The target is a SnoaL-like domain-containing protein from Alphaproteobacteria.

Target sequence: MASIRDRLNNLARDYAIAWSSGEPEAVAEFYAPDGQITINRGEPLQGRPAIAEMAKGFYAEFPDLEVRCDMMRWAGNHAIFVWTLEGHHSQTGNHVVTRGWEEWELTPDFKVQTSLGWFDADDYQRQIDGA

Starting minibinder: SDETRKEYYKQVAIALKKYLQPAADSAESEEKRKKLLEAKEKMQKVEEEEDPDEGERMLDETRDEKMDVFQ

Backbone model:
Amino acid sequence: MASIRDRLNNLARDYAIAWSSGEPEAVAEFYAPDGQITINRGEPLQGRPAIAEMAKGFYAEFPDLEVRCDMMRWAGNHAIFVWTLEGHHSQTGNHVVTRGWEEWELTPDFKVQTSLGWFDADDYQRQIDGA
Amino acid sequence: SDETRKEYYKQVAIALKKYLQPAADSAESEEKRKKLLEAKEKMQKVEEEEDPDEGERMLDETRDEKMDVFQ
């Protein structure tokens, strides 16, 4: 059987691959059916349909979106996933490279029950705008 | 358990220190760079904290400060 370390490293890698696939439902399936993500203290996006819509929004803005896992650390059923997002904005054509993280609470079968996501939204928007 | 709680906030602190240094190096203003480095120093203190309630409290406080920097 794969170790907990192997399971969590695979989860982080595969989540980043799912984000890079351009498939909103692939991202949503990493969440529990009633899982949620909150970004930058915004409104929680509750359930897989809302999470898929979030991903679809990112793909509309970045058709060539790539996400990579920079680091994964954990204790018990909690993890922190640090990522880099990169792409070219569909309206401005500008190259965006931004880093952030998600803090996860995981189910026993390694689905994301809760994610708290953080990134520098002002810097992200500046890059979109070319400033 | 208290050990799991403590282990987790220490792992978060380790990860965030490694995130915050490059973010500070590329900050667009001195004000933002200073705030990011202060957050990194607080993560060092979180990593060293042995009281689970205090460690979690310090981490939550730092999250609020980072959100202000990112808004």

All structures and binding outcomes here were computed rather than measured.

## Mutant 1: K18D + A23E

As a result of K18D + A23E, predicted affinity rose sharply. On binder helix 1, K18 had sat near the target's positive R73. D18 removed that repulsion and still touched target M71, while E23 formed a salt bridge with target R99 where alanine had made no steady contact. Both acids plausibly suited this basic surface, though neither was tested alone. This became the parent, the best design so far and the base for further changes.

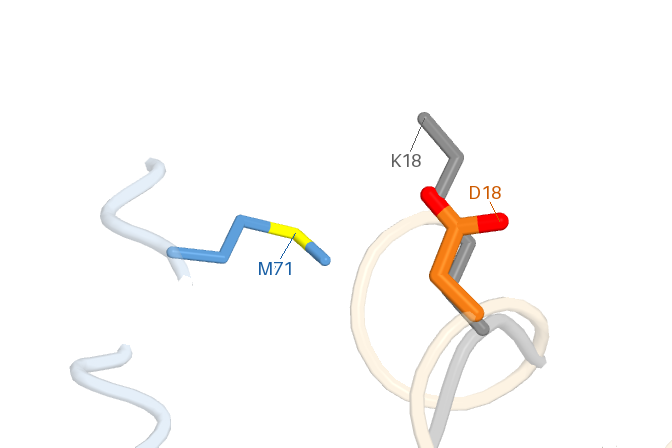
K18D beside target M71, with the old side chain gray, the new one orange and the target blue. These views use one predicted model apiece and draw its polar contacts as dashes; the discussion ignores those that don't recur across predictions.

## Mutant 2: A15T + D64E

The computed verdict on A15T + D64E was a badly impaired binder. On helix 1, T15 hydrogen-bonded to target R73, and binder Q11 lost its own bond to that arginine. On helix 3, E64 preserved the salt bridge to target R41, so crowding at position 15 seemed the likelier cause.

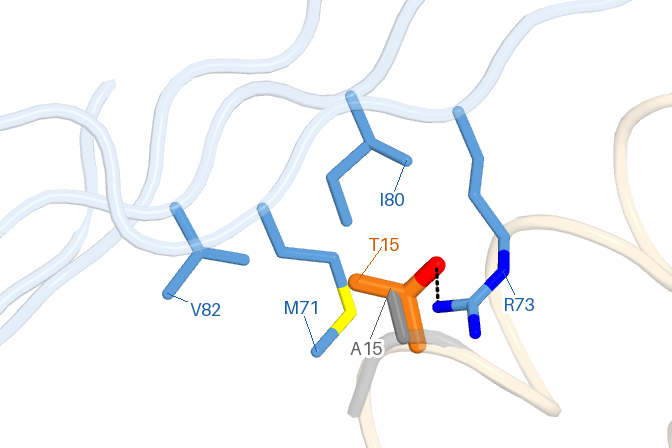
A15T among target M71, R73, I80 and V82.

## Mutant 3: Y8K + Q71M

For Y8K + Q71M, modelled binding was much lower. Y8, on helix 1, had rested against target A75, H78 and A79, hydrogen-bonding to the A79 backbone and to E103. Lysine kept only H78, and its new salt bridge to target E105 apparently did not compensate. The binder's terminal residue 71 only grazed the target in either form.

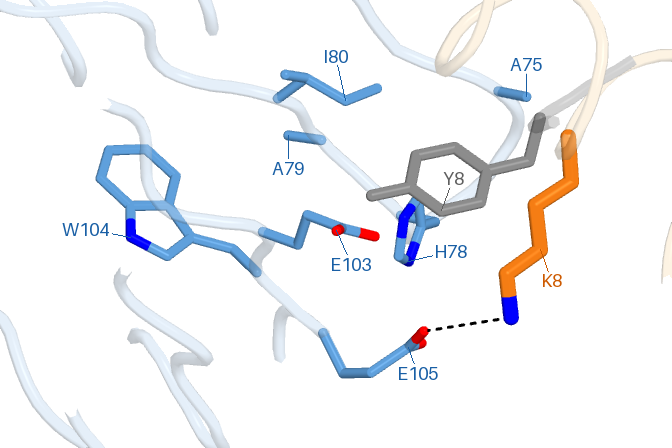
Y8K with target H78, A79, E103 and E105.

## Mutant 4: D60V + M67T

With D60V + M67T in place, predicted binding was far weaker than the parent's. On helix 3, M67 had lain against target N40 and W118, and D60 had brushed target R41. The mutant could not be placed reliably, so blaming threonine's shorter reach or the lost charge would be a guess.

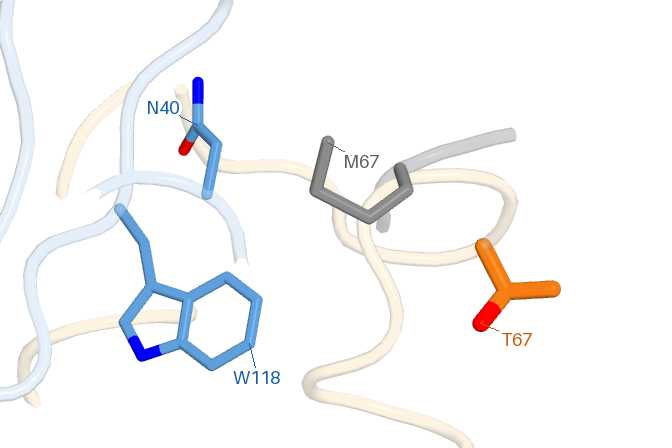
M67T laid onto the parent's pose, beside target N40 and W118.

## Mutant 5: E23Y + D64W

Introducing E23Y + D64W brought a steep decline in expected binding. In the parent, E23 and D64 had paired with target R99 and R41, respectively. No dependable pose emerged, but bulky neutral rings could not have preserved those salt bridges.

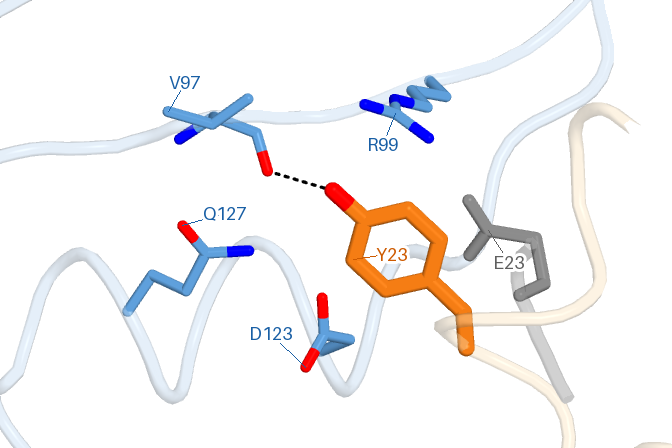
E23Y with target V97, R99, D123 and Q127.

## Mutant 6: L16M + F70A

Predicted affinity fell as a result of L16M + F70A. On helix 1, M16 still met target W101 but lost target I80. In the binder's tail, A70 kept target D120 but no longer reached F119. Thinner hydrophobic packing at either site may have been responsible.

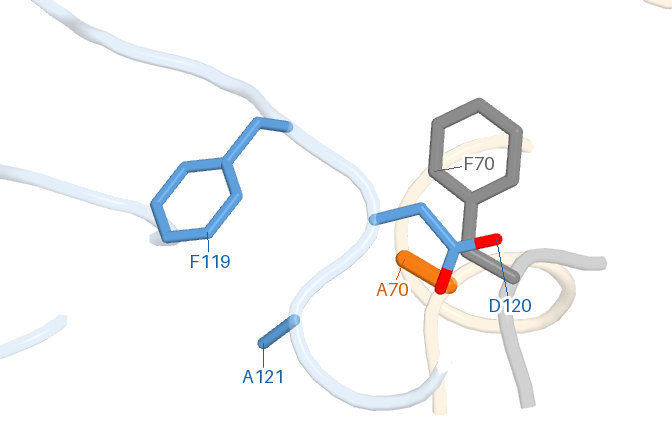
F70A next to target F119, D120 and A121.

## Mutant 7: E23W + F70L

For E23W + F70L, the modelled verdict was a much poorer binder. L70 retained phenylalanine's contacts, whereas W23 traded the salt bridge with target R99 for packing against target D120. Hydrogen bonds from binder Y8 and Y19 to target E103 and R99 also went. The lost acid looked the stronger suspect.

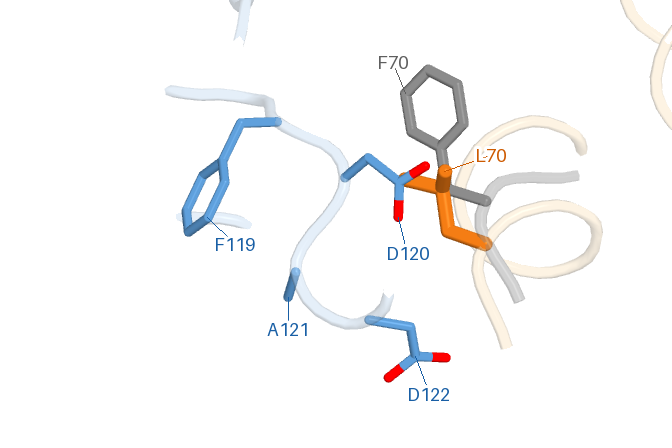
F70L alongside target F119, D120, A121 and D122.

## Mutant 8: Y8A + E23Q

Computed binding was far lower for Y8A + E23Q. A8 touched only target H78, without tyrosine's hydrogen bonds. Q23, similar to glutamate in size but uncharged, scarcely reached target R99. Helix 1 thus lost attachments near both ends, and either could have mattered.

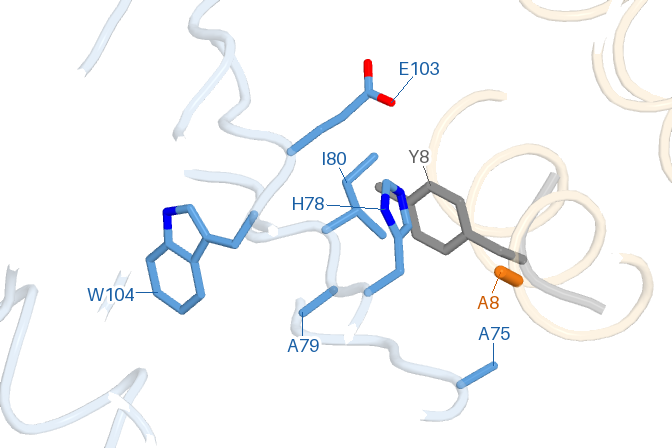
Y8A with target A75, H78, A79 and E103.

## Mutant 9: E7D + K32E

With E7D + K32E, binding was predicted to be weaker than the parent's. On helix 2, K32 had formed a salt bridge with target D120, and E32 put a like charge there instead. That repulsion probably outweighed the shorter D7 slipping away from target A75.

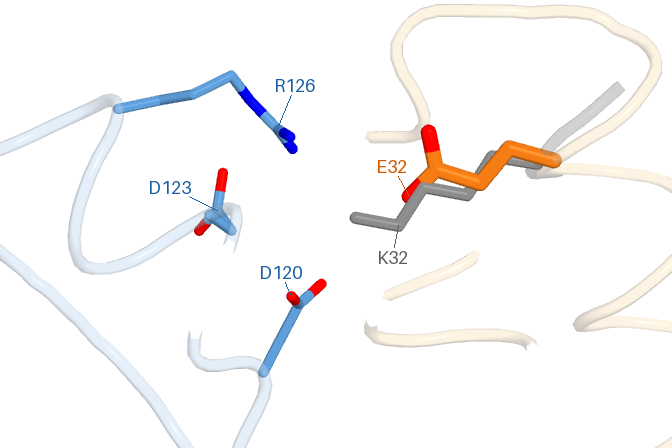
K32E near target D120, D123 and R126.

## Mutant 10: E7N + E23D

Introducing E7N + E23D gave a large drop in modelled binding, with no trustworthy pose. The parent's E7 had leaned on target A75, and its E23 had paired with target R99. Aspartate kept the charge but, one carbon shorter, may have lacked the reach.

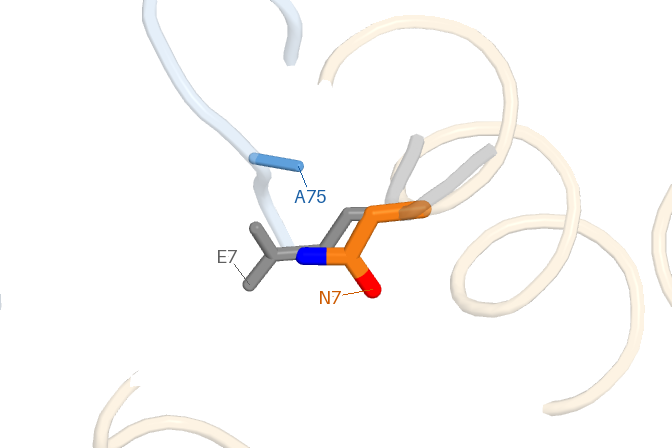
E7N beside target A75.

## Mutant 11: E7V + A15Y

As a result of E7V + A15Y, expected affinity fell steeply. The binder's position was too uncertain to read contacts from. Its small A15 had nestled against target I80, so tyrosine plausibly did not fit, though replacing E7 beside target A75 could also have contributed.

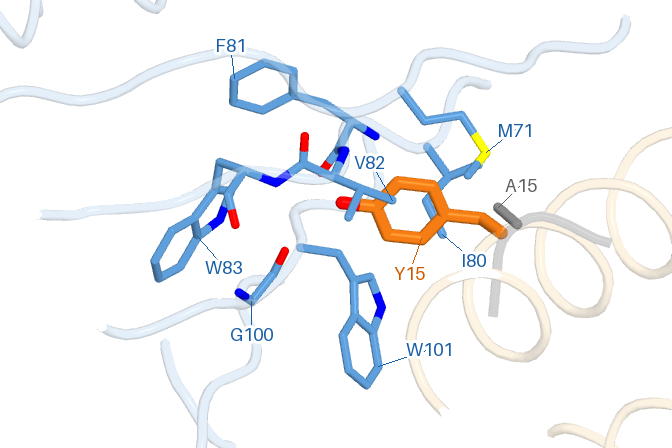
A15Y laid onto the parent's pose, among target M71, I80, V82 and W101.

## Mutant 12: T4I + F70R

The predicted verdict on T4I + F70R was an improved binder. Early in helix 1, I4 added a light touch on target H78. In the tail, R70 gave up phenylalanine's packing, and its backbone hydrogen-bonded to target D122. Binder D60 gained a salt bridge to target R41, while Y8 lost target A75 and E103. A positive residue may have suited the acidic stretch around target D122, but neither change was isolated. Both were carried forward.

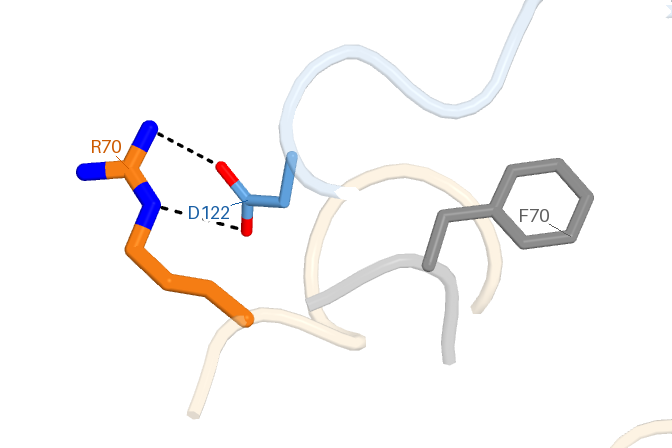
F70R near target D122, with the old binder laid onto the new pose.

## Mutant 13: A15D + E23D

For A15D + E23D, computed binding was much lower, and no reliable pose was found. A15 had sat against target R73 and I80. Despite the nearby arginine, burying a charge beside isoleucine was probably costly, and the acid at binder position 23 was again shortened.

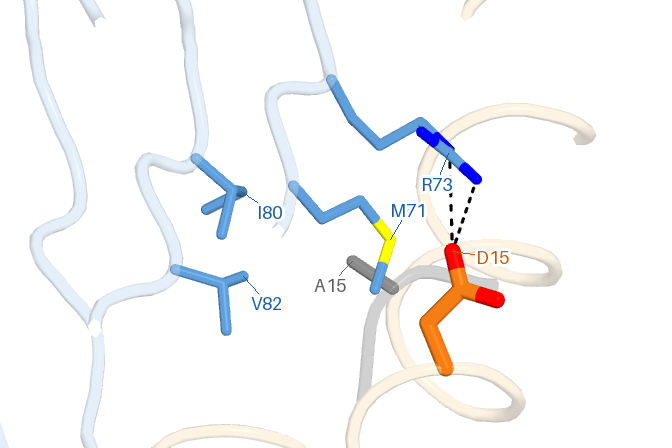
A15D among target M71, R73, I80 and V82.

## Mutant 14: Y8Q + K66I

With Y8Q + K66I in place, modelled binding was stronger than the parent's. Q8 stayed against target H78 and hydrogen-bonded to the backbone of target A75 instead of A79, a kind of bond K8 and A8 had lacked. On helix 3, K66 had touched target F119 and D120, whereas I66 met target W101, a natural hydrophobic partner. Binder D68 also replaced D60 in pairing with target R41. Either change could explain the gain, and this became the parent.

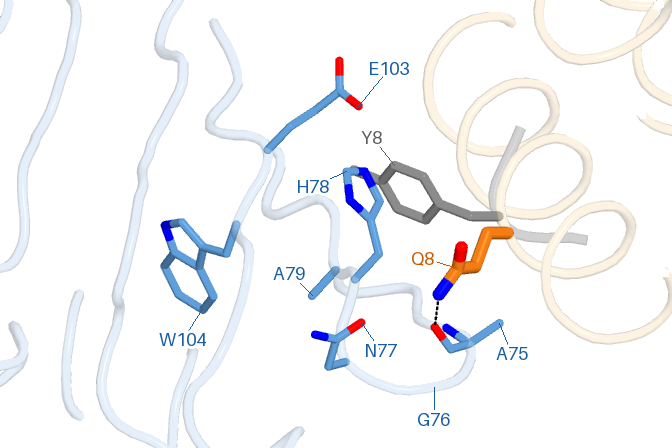
Y8Q with target A75, G76, N77, H78 and A79.

## Mutant 15: D18Y + R70D

Introducing D18Y + R70D produced no real shift in predicted binding. Y18 kept target M71 and added target D70, while the binder's new D70 sat near the like charges of target D120 and D122. Extra packing may have offset repulsion, or both positions were simply tolerant. The parent was kept.

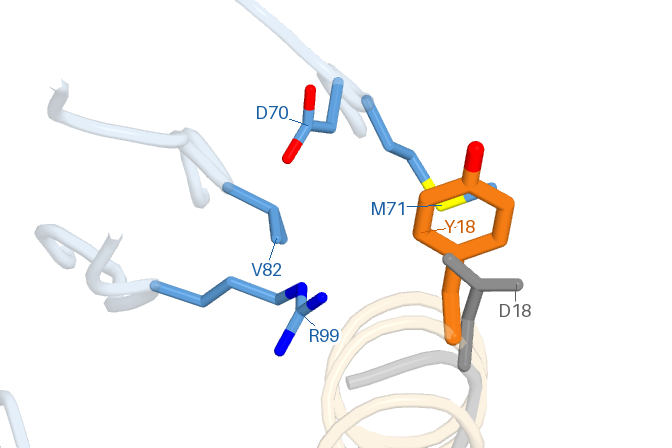
D18Y with target D70, M71, V82 and R99.

## Mutant 16: E7D + R63K

After E7D + R63K, computed affinity held about level. On helix 3, K63 preserved the salt bridge to target E103, suggesting that either positive residue would serve. D7 again loosened contact with target A75, which pointed to K32E as the problem in mutant 9. Neither change was retained.

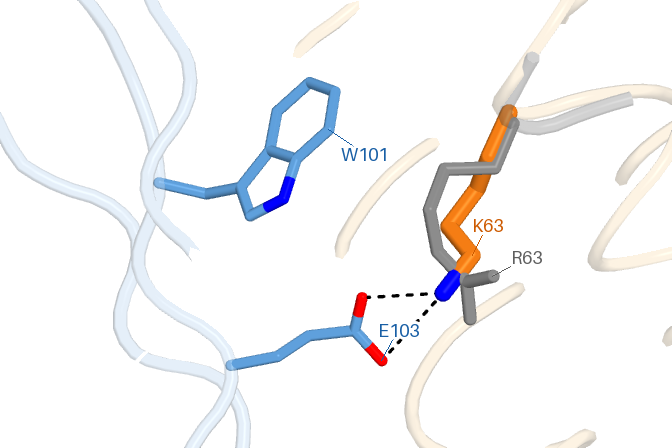
R63K beside target W101 and E103.

## Mutant 17: Q11Y + P22G

The verdict on Q11Y + P22G was a far weaker predicted binder. Y11 lay against target R73, W74 and A75 but lost glutamine's hydrogen bond to R73, and binder D68 parted from target R41. Binder residue 22 only skimmed target R99 either way, although glycine may have loosened helix 1.

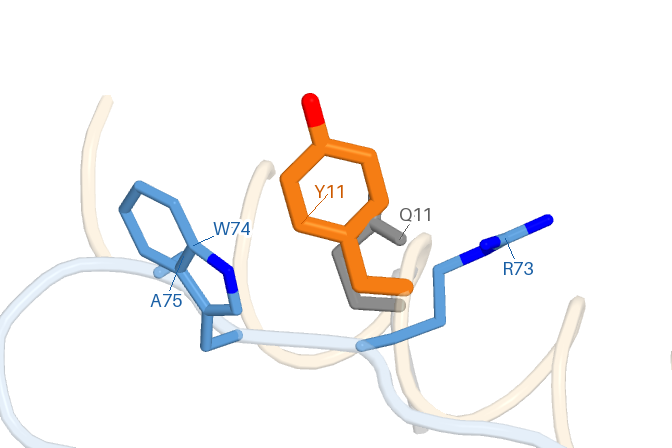
Q11Y against target R73, W74 and A75.

## The best design and what the target favors

Mutant 14 ranked best, carrying T4I + Y8Q + K18D + A23E + K66I + F70R, and was predicted to bind far better than the start.

Final sequence: SDEIRKEQYKQVAIALKDYLQPEADSAESEEKRKKLLEAKEKMQKVEEEEDPDEGERMLDETRDEIMDVRQ

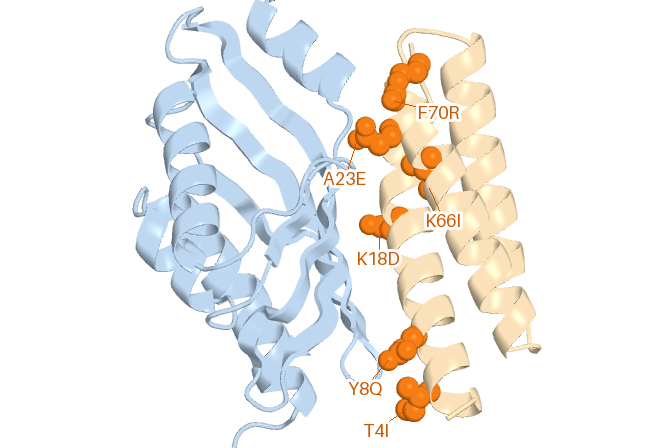
The final complex, with the target pale blue, the binder pale orange and changed side chains as orange spheres.

Binder helix 1 carried much of the interface. The predictions favored a small A15 against target I80, Q11 hydrogen-bonding to target R73, and a residue at position 8 able to bond to the target backbone. Binder V12, L16 and Y19 covered the hydrophobic patch around target I80 and W101. Glutamate was preferred at binder position 23, although it was never changed alone and its salt bridge was not among the final contacts.

Elsewhere, the models favored hydrophobic I66 and M67 against target W101 and W118, along with complementary charges: K32 for target D120, arginine or lysine at 63 for target E103, and a helix 3 acid for target R41. Allowing for the paired changes, they argued against enlarging binder A15, replacing E23, reversing the charge at 32, or giving up the hydrogen bonds at 8 and 11.